# Swapping side chains on an antibody Fv against a BLUF domain

We started from an antibody Fv sitting across one helix of a BLUF domain-containing protein from Flavobacteriaceae, with its loops reaching out to the target loops nearby.

The target: MYYSVIYQSKSQSHFAPMDIELMLMKAKRKNKRLKITGCIVYADNKFIQLIQGPKDAIIDLYKEIKADKRHFKVTTLLEQSTEQKIWSDWSMAMLDFSGNVKQVMNSRILLESYLENVTPKEKESDSYKVFRASVNDLLNASEQHV

The starting design: VH: QVQLLESGAELARPGASVKLSCKASGYTSTDYTTQWVRQRPGQGLEWIGAIFTDFGYTRYSQKFKGKATLTADTSSSTASMQLSSLASEDSAVYYCARIFQNTDYWGQGTSVTVSS VL: DIQMTQSPSSLSASLGGKVTITCKANQDVNKYVAWYQHKPGKGPRLLIYYGSKLNSGISSRFSGSGSGRDYSFSISNLEPEDAATYYCLQSGNTVPTFGGGTKLEIK

Modelled complex:
Amino acid sequence: MYYSVIYQSKSQSHFAPMDIELMLMKAKRKNKRLKITGCIVYADNKFIQLIQGPKDAIIDLYKEIKADKRHFKVTTLLEQSTEQKIWSDWSMAMLDFSGNVKQVMNSRILLESYLENVTPKEKESDSYKVFRASVNDLLNASEQHV
Amino acid sequence: QVQLLESGAELARPGASVKLSCKASGYTSTDYTTQWVRQRPGQGLEWIGAIFTDFGYTRYSQKFKGKATLTADTSSSTASMQLSSLASEDSAVYYCARIFQNTDYWGQGTSVTVSS
Amino acid sequence: DIQMTQSPSSLSASLGGKVTITCKANQDVNKYVAWYQHKPGKGPRLLIYYGSKLNSGISSRFSGSGSGRDYSFSISNLEPEDAATYYCLQSGNTVPTFGGGTKLEIK
């Protein structure tokens, strides 16, 4: 029995690539220890994150996330029990769309790979659908073409 | 209150090594990187490298690979930089800093003088 | 490493005037450019971050602009305490790089 949370939030300030690297390393270590998996997307000074794992660990982590002063307007998009995790092996994937053109292209490729590496059954789950739709909306809104 | 306290001035001969320290207080040093910058007399600022203090991972500018070695001791909240094979061009003031988003804290600087 | 070409290397200006300093990167740094003030005997002071954002507690006489590879920094209504060396710093990757600096003298 697992628990899933998807949320969005706004960053207090822009994160530089080195800041993002630090946050990712910390998240991966903690999530591996707590048996939490997930994916976080950063674009246009906003976060969308999916976390899944043991219920008590997810509830405690989400309390910490909501109290974190590095972001605000934390809005729950989905919170529910699930039978399985979408990704069993990843302690946390982070996809940064705030970098230069090459970094954004690499993040797009990784996102596509992560979304494809999901069973057909899990692609029908509310967790997958809400995460995919929310990320697509964020990335479309953040792209400005002139 | 956040403070970065650097070790005292160093005088060294060419070819020697020195180890500079930067003690953090007022914050959890394992939550941040510690970065190092130098300024030679009459020259501009040069970014040397950074250490991810909890993990021991490092990043160096190409110029300082092989010259500088960054370490951290999390139990004492102290980051260190060893400068090896010192030459006269290594005479400078060396700063440690905590730089994260738009919030910077800088040490007072440590003078290193390499005299032949 | 990304090169930052800062100009001019020095300039002199009158009280109440305005100066503009530029930095050009040899690669796109996606607005990850900061501007620092540095005075002898003190640590560098962050003025502008993310190309144009004024840091907390910094006078609005300081401003920044730019995108991609080209960035500008200006000081308006110059005061005597503005005499310092100014640096751009790119952080668009995990190996930040300073520009060469601009020494500002106030007549």
């Amino acid at each position: 029995m697992y628990y899933s949370v998807i949320y969005q939030s706004k960053s207090q300030s822009h994160f530089a690539p080195m800041d993002i690297e630090l946050m990712l390393m910390k998240a991966k270590r903690k999530n591996k220890r707590l048996k939490i998996t997930g994916c976080i997307v950063y674009a246009d000074n906003k976060f969308i994150q999916l976390i899944q794992g043991p219920k008590d660990a997810i509830i405690d982590l989400y309390k910490e996330i909501k109290a974190d002063k590095r972001h605000f307007k934390v809005t729950t998009l989905l919170e529910q029990s699930t039978e399985q995790k979408i990704w069993s092996d990843w302690s946390m994937a982070m996809l940064d769309f705030s970098g230069n053109v090459k970094q954004v292209m690499n993040s797009r490729i990784l996102l596509e790979s992560y979304l494809e590496n999901v069973t057909p059954k899990e692609k029908e789950s509310d967790s997958y659908k809400v995460f995919r739709a929310s990320v697509n909306d964020l990335l479309n809104a953040s792209e400005q073409h002139v | 209150q956040v403070q970065l306290l650097e070790s005292g001035a160093e005088l060294a001969r060419p070819g020697a090594s020195v180890k500079l320290s930067c003690k953090a207080s007022g914050y959890t040093s394992t939550d941040y990187t510690t970065q190092w910058v130098r300024q030679r007399p009459g020259q501009g600022l040069e970014w040397i490298g950074a250490i991810f203090t909890d993990f021991g991972y490092t990043r160096y500018s190409q110029k300082f690979k092989g010259k500088a070695t960054l370490t951290a001791d999390t139990s004492s909240s102290t980051a260190s930089m060893q400068l090896s094979s010192l030459a006269s061009e290594d005479s400078a003031v060396y700063y440690c800093a905590r730089i994260f988003q738009n919030t910077d804290y800088w040490g007072q600087g440590t003078s290193v003088t390499v005299s032949s | 490493d990304i090169q930052m070409t800062q100009s001019p290397s020095s300039l002199s200006a009158s009280l109440g005037g305005k100066v503009t300093i530029t930095c050009k990167a040899n690669q796109d740094v996606n607005k990850y450019v900061a501007w620092y003030q540095h005075k002898p005997g003190k640590g560098p002071r962050l003025l502008i971050y993310y190309g144009s954002k004024l840091n907390s507690g910094i006078s609005s006489r300081f401003s920044g602009s730019g995108s991609g590879r080209d960035y500008s920094f200006s000081i308006s209504n110059l005061e005597p305490e503005d005499a310092a060396t100014y640096y751009c710093l790119q952080s668009g990757n995990t190996v930040p790089t300073f520009g060469g600096g601009t020494k500002l003298e106030i007549k």

Every structure and binding effect here was predicted by computation, and none was measured at the bench. Numbering runs sequentially along each chain. Binder residues carry a VH or VL label, and all others belong to the target.

VH Phe52, Phe55 and Phe100 lay on the helix around Met18, Leu22 and Met25, flanked by salt bridges to Glu21, Lys26 and Arg29. VL touched the stretch from His14 to Met18 and the loop at Ser98 and Gly99. Each trial was compared with the best design so far, which we will call the baseline.

## Phenylalanine in place of VH Gln101

We begin in CDR-H3, where VH Gln101 hydrogen-bonded to Ser13, rested on Phe15 and made a backbone hydrogen bond to Asp19. With phenylalanine there, the design was predicted to be on par with the baseline, which stayed. The ring lay against Ser13, His14 and Phe15, and the Asp19 bond survived. Added packing may have offset the lost bond to Ser13.

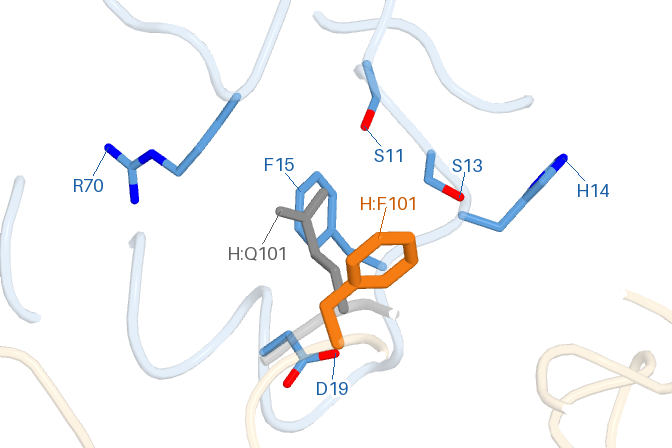
Phenylalanine in place of VH Gln101 near Ser13, His14, Phe15 and Asp19, with the old side chain gray, the new one orange and target residues blue. Throughout, dashed lines are the polar contacts of just the one model drawn; some don't hold up in repeat predictions, and the text doesn't count them.

## Arginine in place of VH Ala50

In CDR-H2, little VH Ala50 sat against Met18. Computed binding was essentially unaffected by arginine, and the swap was dropped. The arginine still touched Met18 and added a salt bridge to Glu21, but VH Trp47 lost Met18 as other neighbours closed in. The pocket seemed to have been rearranged for no net gain.

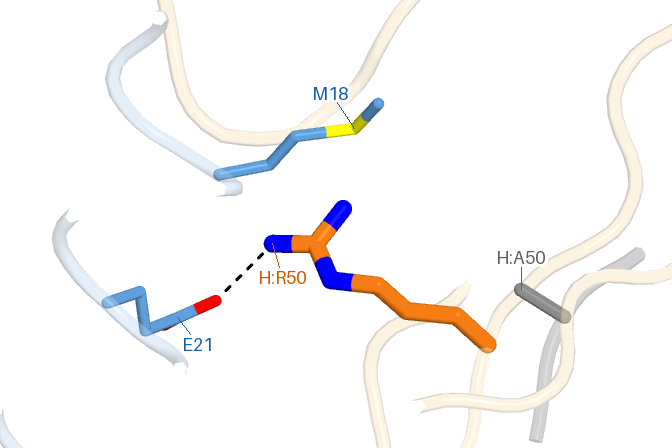
Arginine in place of VH Ala50, with Met18 and Glu21.

## Histidine in place of VH Phe52, arginine in place of VL Thr94

VH Phe52 of CDR-H2 spanned Met18, Glu21, Leu22 and Met25, while VL Thr94 of CDR-L3 touched Pro17 and Met18. When both swaps went in, predicted binding declined sharply, and the baseline stood. The model could not place this binder reliably, so we had no contacts to read. Two polar groups beside a greasy patch may have been costly, though neither could be blamed alone.

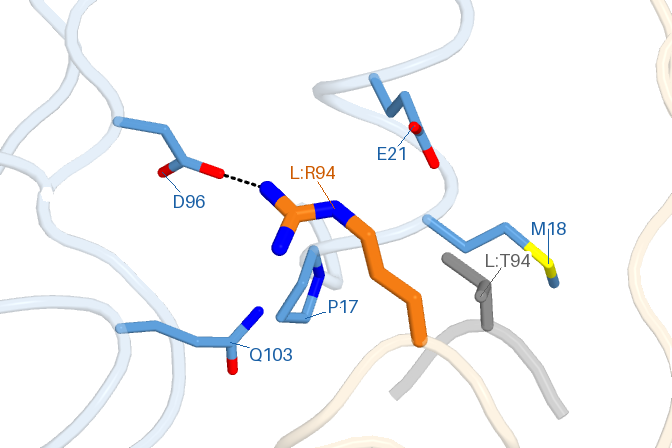
Arginine in place of VL Thr94, with Pro17, Met18 and Glu21.

## Methionine in place of VH Phe52, glutamine in place of VH Phe55

This trial paired the same ring with its loop neighbour VH Phe55, which covered Met25, Lys26 and Arg29. The variant's modelled grip was looser than before, so we moved on without it. The methionine reached only Leu22, and the glutamine merely grazed Arg29. Flexible chains probably could not cover the helix as two broad rings had.

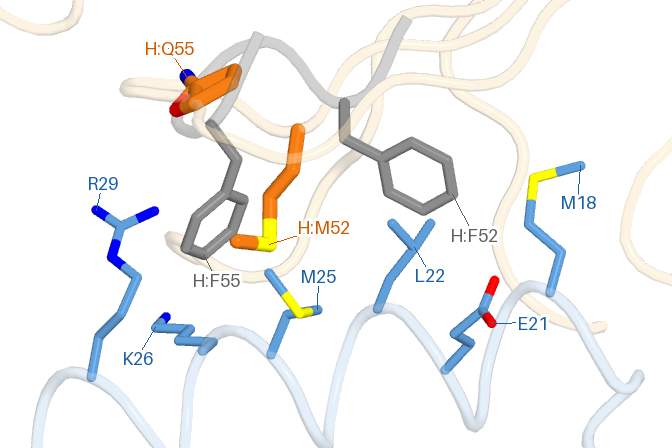
Methionine in place of VH Phe52 and glutamine in place of VH Phe55, along the helix from Met18 to Arg29.

## Glycine in place of VH Gln101

Now back to VH Gln101, with its contacts to Ser13, Phe15 and Asp19. Glycine was predicted to make a better binder, and this became the baseline. Only the backbone bond to Asp19 remained, while VH Phe100 gained Met23 and VL Lys53 gained His14. Perhaps glycine's flexibility let the loop settle. The contacts did not fully explain it, since phenylalanine here had also brought in Met23.

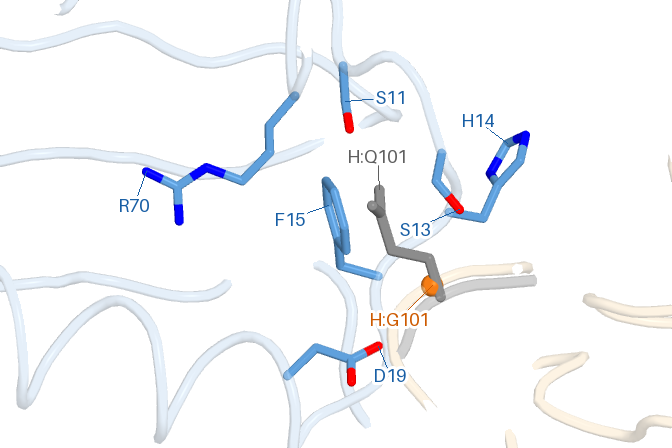
Glycine in place of VH Gln101, with Ser13, Phe15 and Asp19.

## Alanine in place of VL Asn30

Over in CDR-L1, VL Asn30 hydrogen-bonded to the backbone of Ser98 and Gly99 and touched Gly99 and Asn100. Computed binding was enhanced by alanine, and we carried it forward. The methyl group kept only Gly99, but VL Tyr32 now pressed on Ser98, and VL Gly92 made a backbone hydrogen bond to Gln103. A smaller side chain may have let VL sit closer.

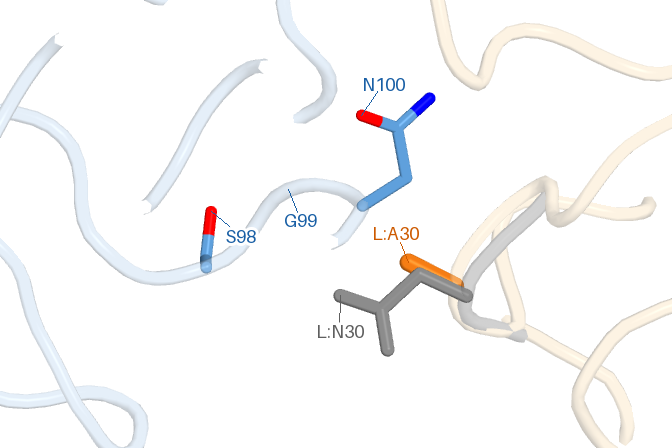
Alanine in place of VL Asn30, beside Ser98, Gly99 and Asn100.

## Glutamate in place of VH Asp54, phenylalanine in place of VL Pro96

VH Asp54 of CDR-H2 formed a salt bridge with Arg29, and VL Pro96 of CDR-L3 touched Met18. With both swapped, predicted binding held steady, as did the baseline. The longer acid bridged both Lys26 and Arg29, and the ring took over the Met18 contact. Either the extra bridge was worth little or the ring cancelled its benefit.

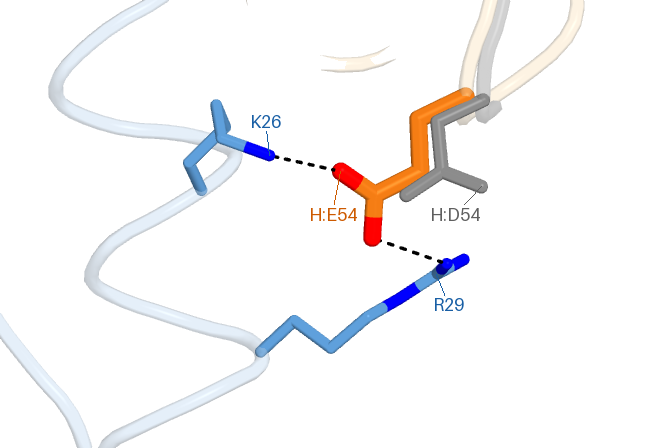
Glutamate in place of VH Asp54, with Lys26 and Arg29.

## Glutamate in place of VH Asp54, histidine in place of VH Asn102

Here the same swap at the Arg29 bridge came with one in CDR-H3, where VH Asn102 only brushed Ser13. The modelled grip was tighter than before, and both swaps joined the baseline. Glutamate again reached Lys26 and Arg29, while histidine nestled against Ser13, hydrogen-bonding through both backbone and side chain. The previous trial hinted that histidine mattered, but neither swap was tried alone.

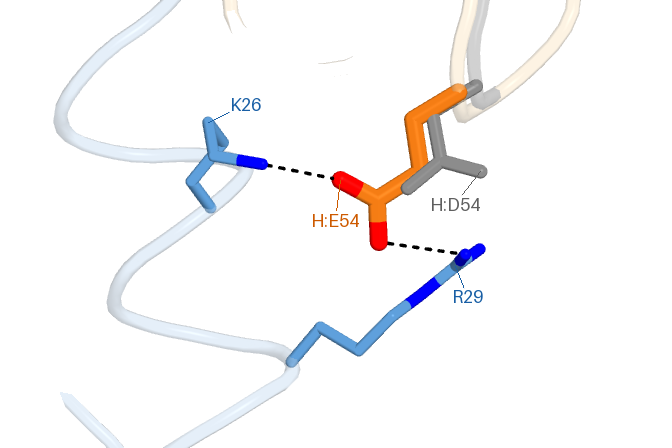
Glutamate in place of VH Asp54, shown with Lys26 and Arg29.

## Arginine in place of VH Ile99, isoleucine in place of VL Asn93

Both of these CDR3 residues were marginal: VH Ile99 skimmed Asp19, and VL Asn93 skimmed Pro17 and Gln103. The pair was predicted to bind better and became the baseline. Yet the arginine made no lasting contact, and the isoleucine hardly reached Asn100 and Gln103. Elsewhere, VH Thr30 gained a hydrogen bond to Lys26, VH Asp31 bridged to Arg70 and VH Phe55 reached Leu22, while VL loosened from Pro17. The benefit may have been an indirect shift in seating.

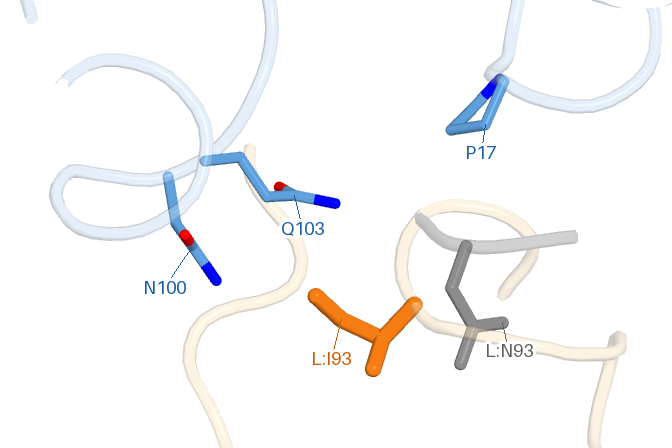
Isoleucine in place of VL Asn93, with Pro17, Asn100 and Gln103.

## Leucine in place of VL Val33

VL Val33, in CDR-L1, had no lasting contact with the target. Computed binding was about the same with leucine, which was not kept. It made no contact either, as we might expect of a conservative swap away from the binding surface.

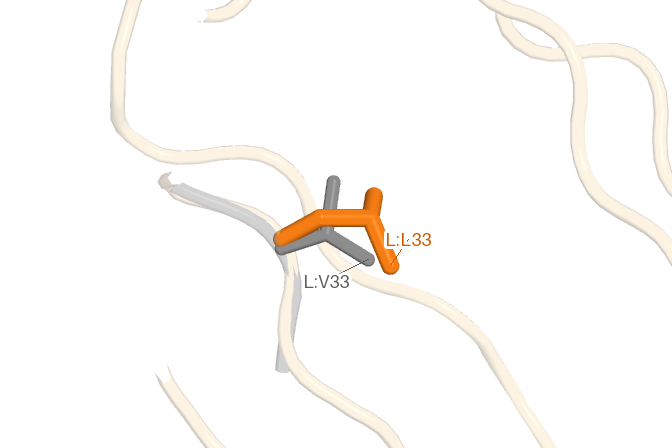
Leucine in place of VL Val33, with no target residue near enough to draw.

## Isoleucine in place of VH Arg59, proline in place of VL Lys53

In the CDR2 loops, VH Arg59 leaned on Met18 and bridged to Glu21, and VL Lys53 lay against His14. When both were replaced, predicted binding held roughly level, and the baseline stayed. The shorter side chains scarcely reached those partners, although VL Pro96 picked up Met18. The lost salt bridge was apparently dispensable, perhaps because water competed for its charges.

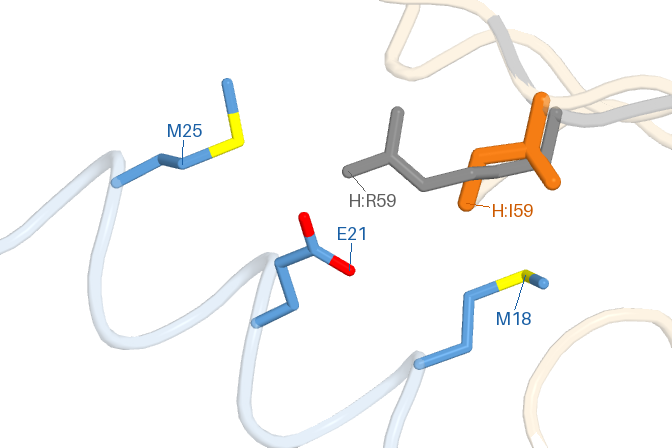
Isoleucine in place of VH Arg59, with Met18, Glu21 and Met25.

## Tyrosine in place of VH Phe52

We return to the ring spanning Met18, Glu21, Leu22 and Met25. The tyrosine variant's modelled grip was no tighter or looser, so phenylalanine remained. Tyrosine kept that footprint and hydrogen-bonded to Glu21, while VH Trp47 and Ala50 lost Met18. Alongside the earlier paired swaps, this suggested that a six-membered ring suited the site, with or without a hydroxyl.

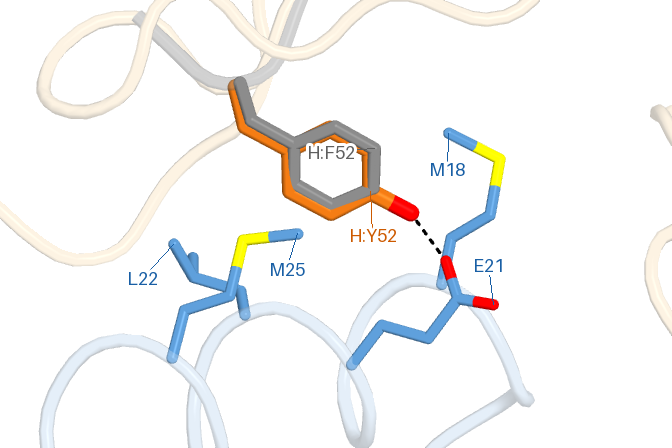
Tyrosine in place of VH Phe52, with Met18, Glu21, Leu22 and Met25.

## Phenylalanine in place of VH His102

VH His102 was packed against Ser13 and hydrogen-bonded to it. Phenylalanine was predicted to make a far poorer binder and was discarded. It touched Gln12 and Ser13 but formed no hydrogen bonds there. VH Thr30 also let go of Lys26, and VH Asp31 of Arg70. This lone swap suggested that histidine's polar nitrogens mattered, beyond its ring shape.

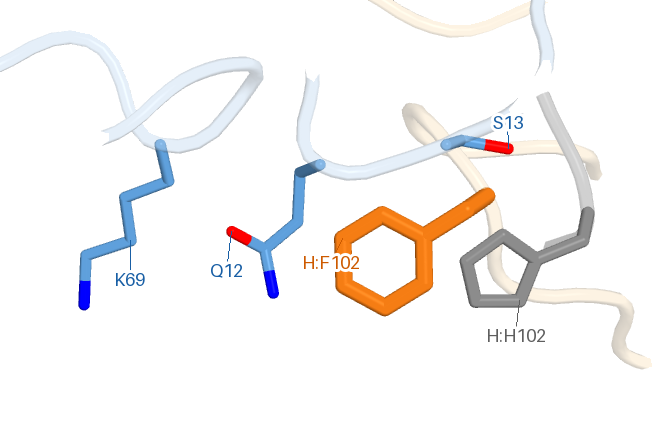
Phenylalanine in place of VH His102, with Gln12, Ser13 and Lys69.

## Aspartate in place of both VH Glu54 and VL Ser91

VH Glu54 bridged Lys26 and Arg29, while VL Ser91 of CDR-L3 lightly touched Ala16 and Pro17. Computed binding was diminished by the two aspartates, and the baseline stood. VH Asp54 held only Lys26, VL Asp91 pressed on Ala16, and VH Thr30 and Asp31 lost Lys26. Shorter reach, or a charge against a nonpolar surface, could each have been responsible.

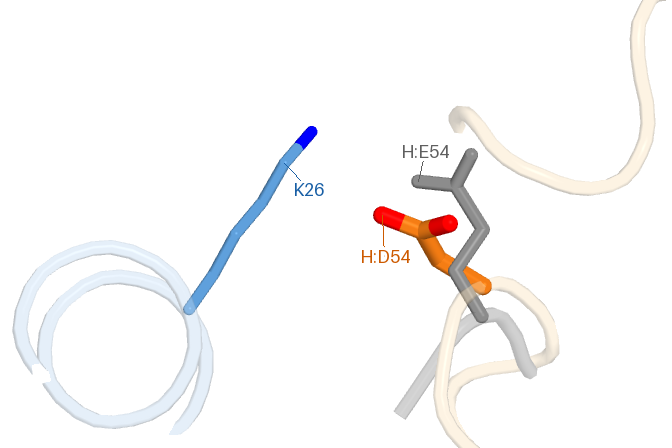
Aspartate in place of VH Glu54, with Lys26 and the old binder laid onto the new pose.

## The design we ended with

The best design carried VH Glu54, Arg99, Gly101 and His102 with VL Ala30 and Ile93. It was predicted to bind far better than the start, with a confidently modelled interface.

Its sequence: VH: QVQLLESGAELARPGASVKLSCKASGYTSTDYTTQWVRQRPGQGLEWIGAIFTEFGYTRYSQKFKGKATLTADTSSSTASMQLSSLASEDSAVYYCARRFGHTDYWGQGTSVTVSS VL: DIQMTQSPSSLSASLGGKVTITCKANQDVAKYVAWYQHKPGKGPRLLIYYGSKLNSGISSRFSGSGSGRDYSFSISNLEPEDAATYYCLQSGITVPTFGGGTKLEIK

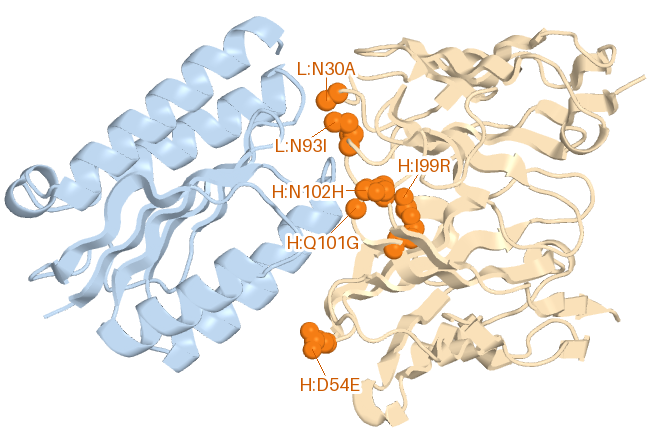
The whole final complex, with the target pale blue, the binder pale orange and side chains that differ from the start as orange spheres.

## What this target wants

The predictions favored aromatic cover on the helix: VH Phe52 and Phe55 over the patch formed by Met18, Leu22 and Met25, and VH Phe100 reaching Phe15 and Met23. Around that core they favored acids at VH 31 and 54, facing Lys26, Arg29 and Arg70, and a hydrogen-bonding histidine at VH 102 for Ser13. Small residues did best at VH 101 and VL 30, while VL Tyr32 held both Phe15 and Ser98.

They argued against giving up the CDR-H2 rings, putting a nonpolar ring at VH 102 and, less certainly, placing charges at VL 91 or 94. Extra bonds to Glu21 brought no predicted gain.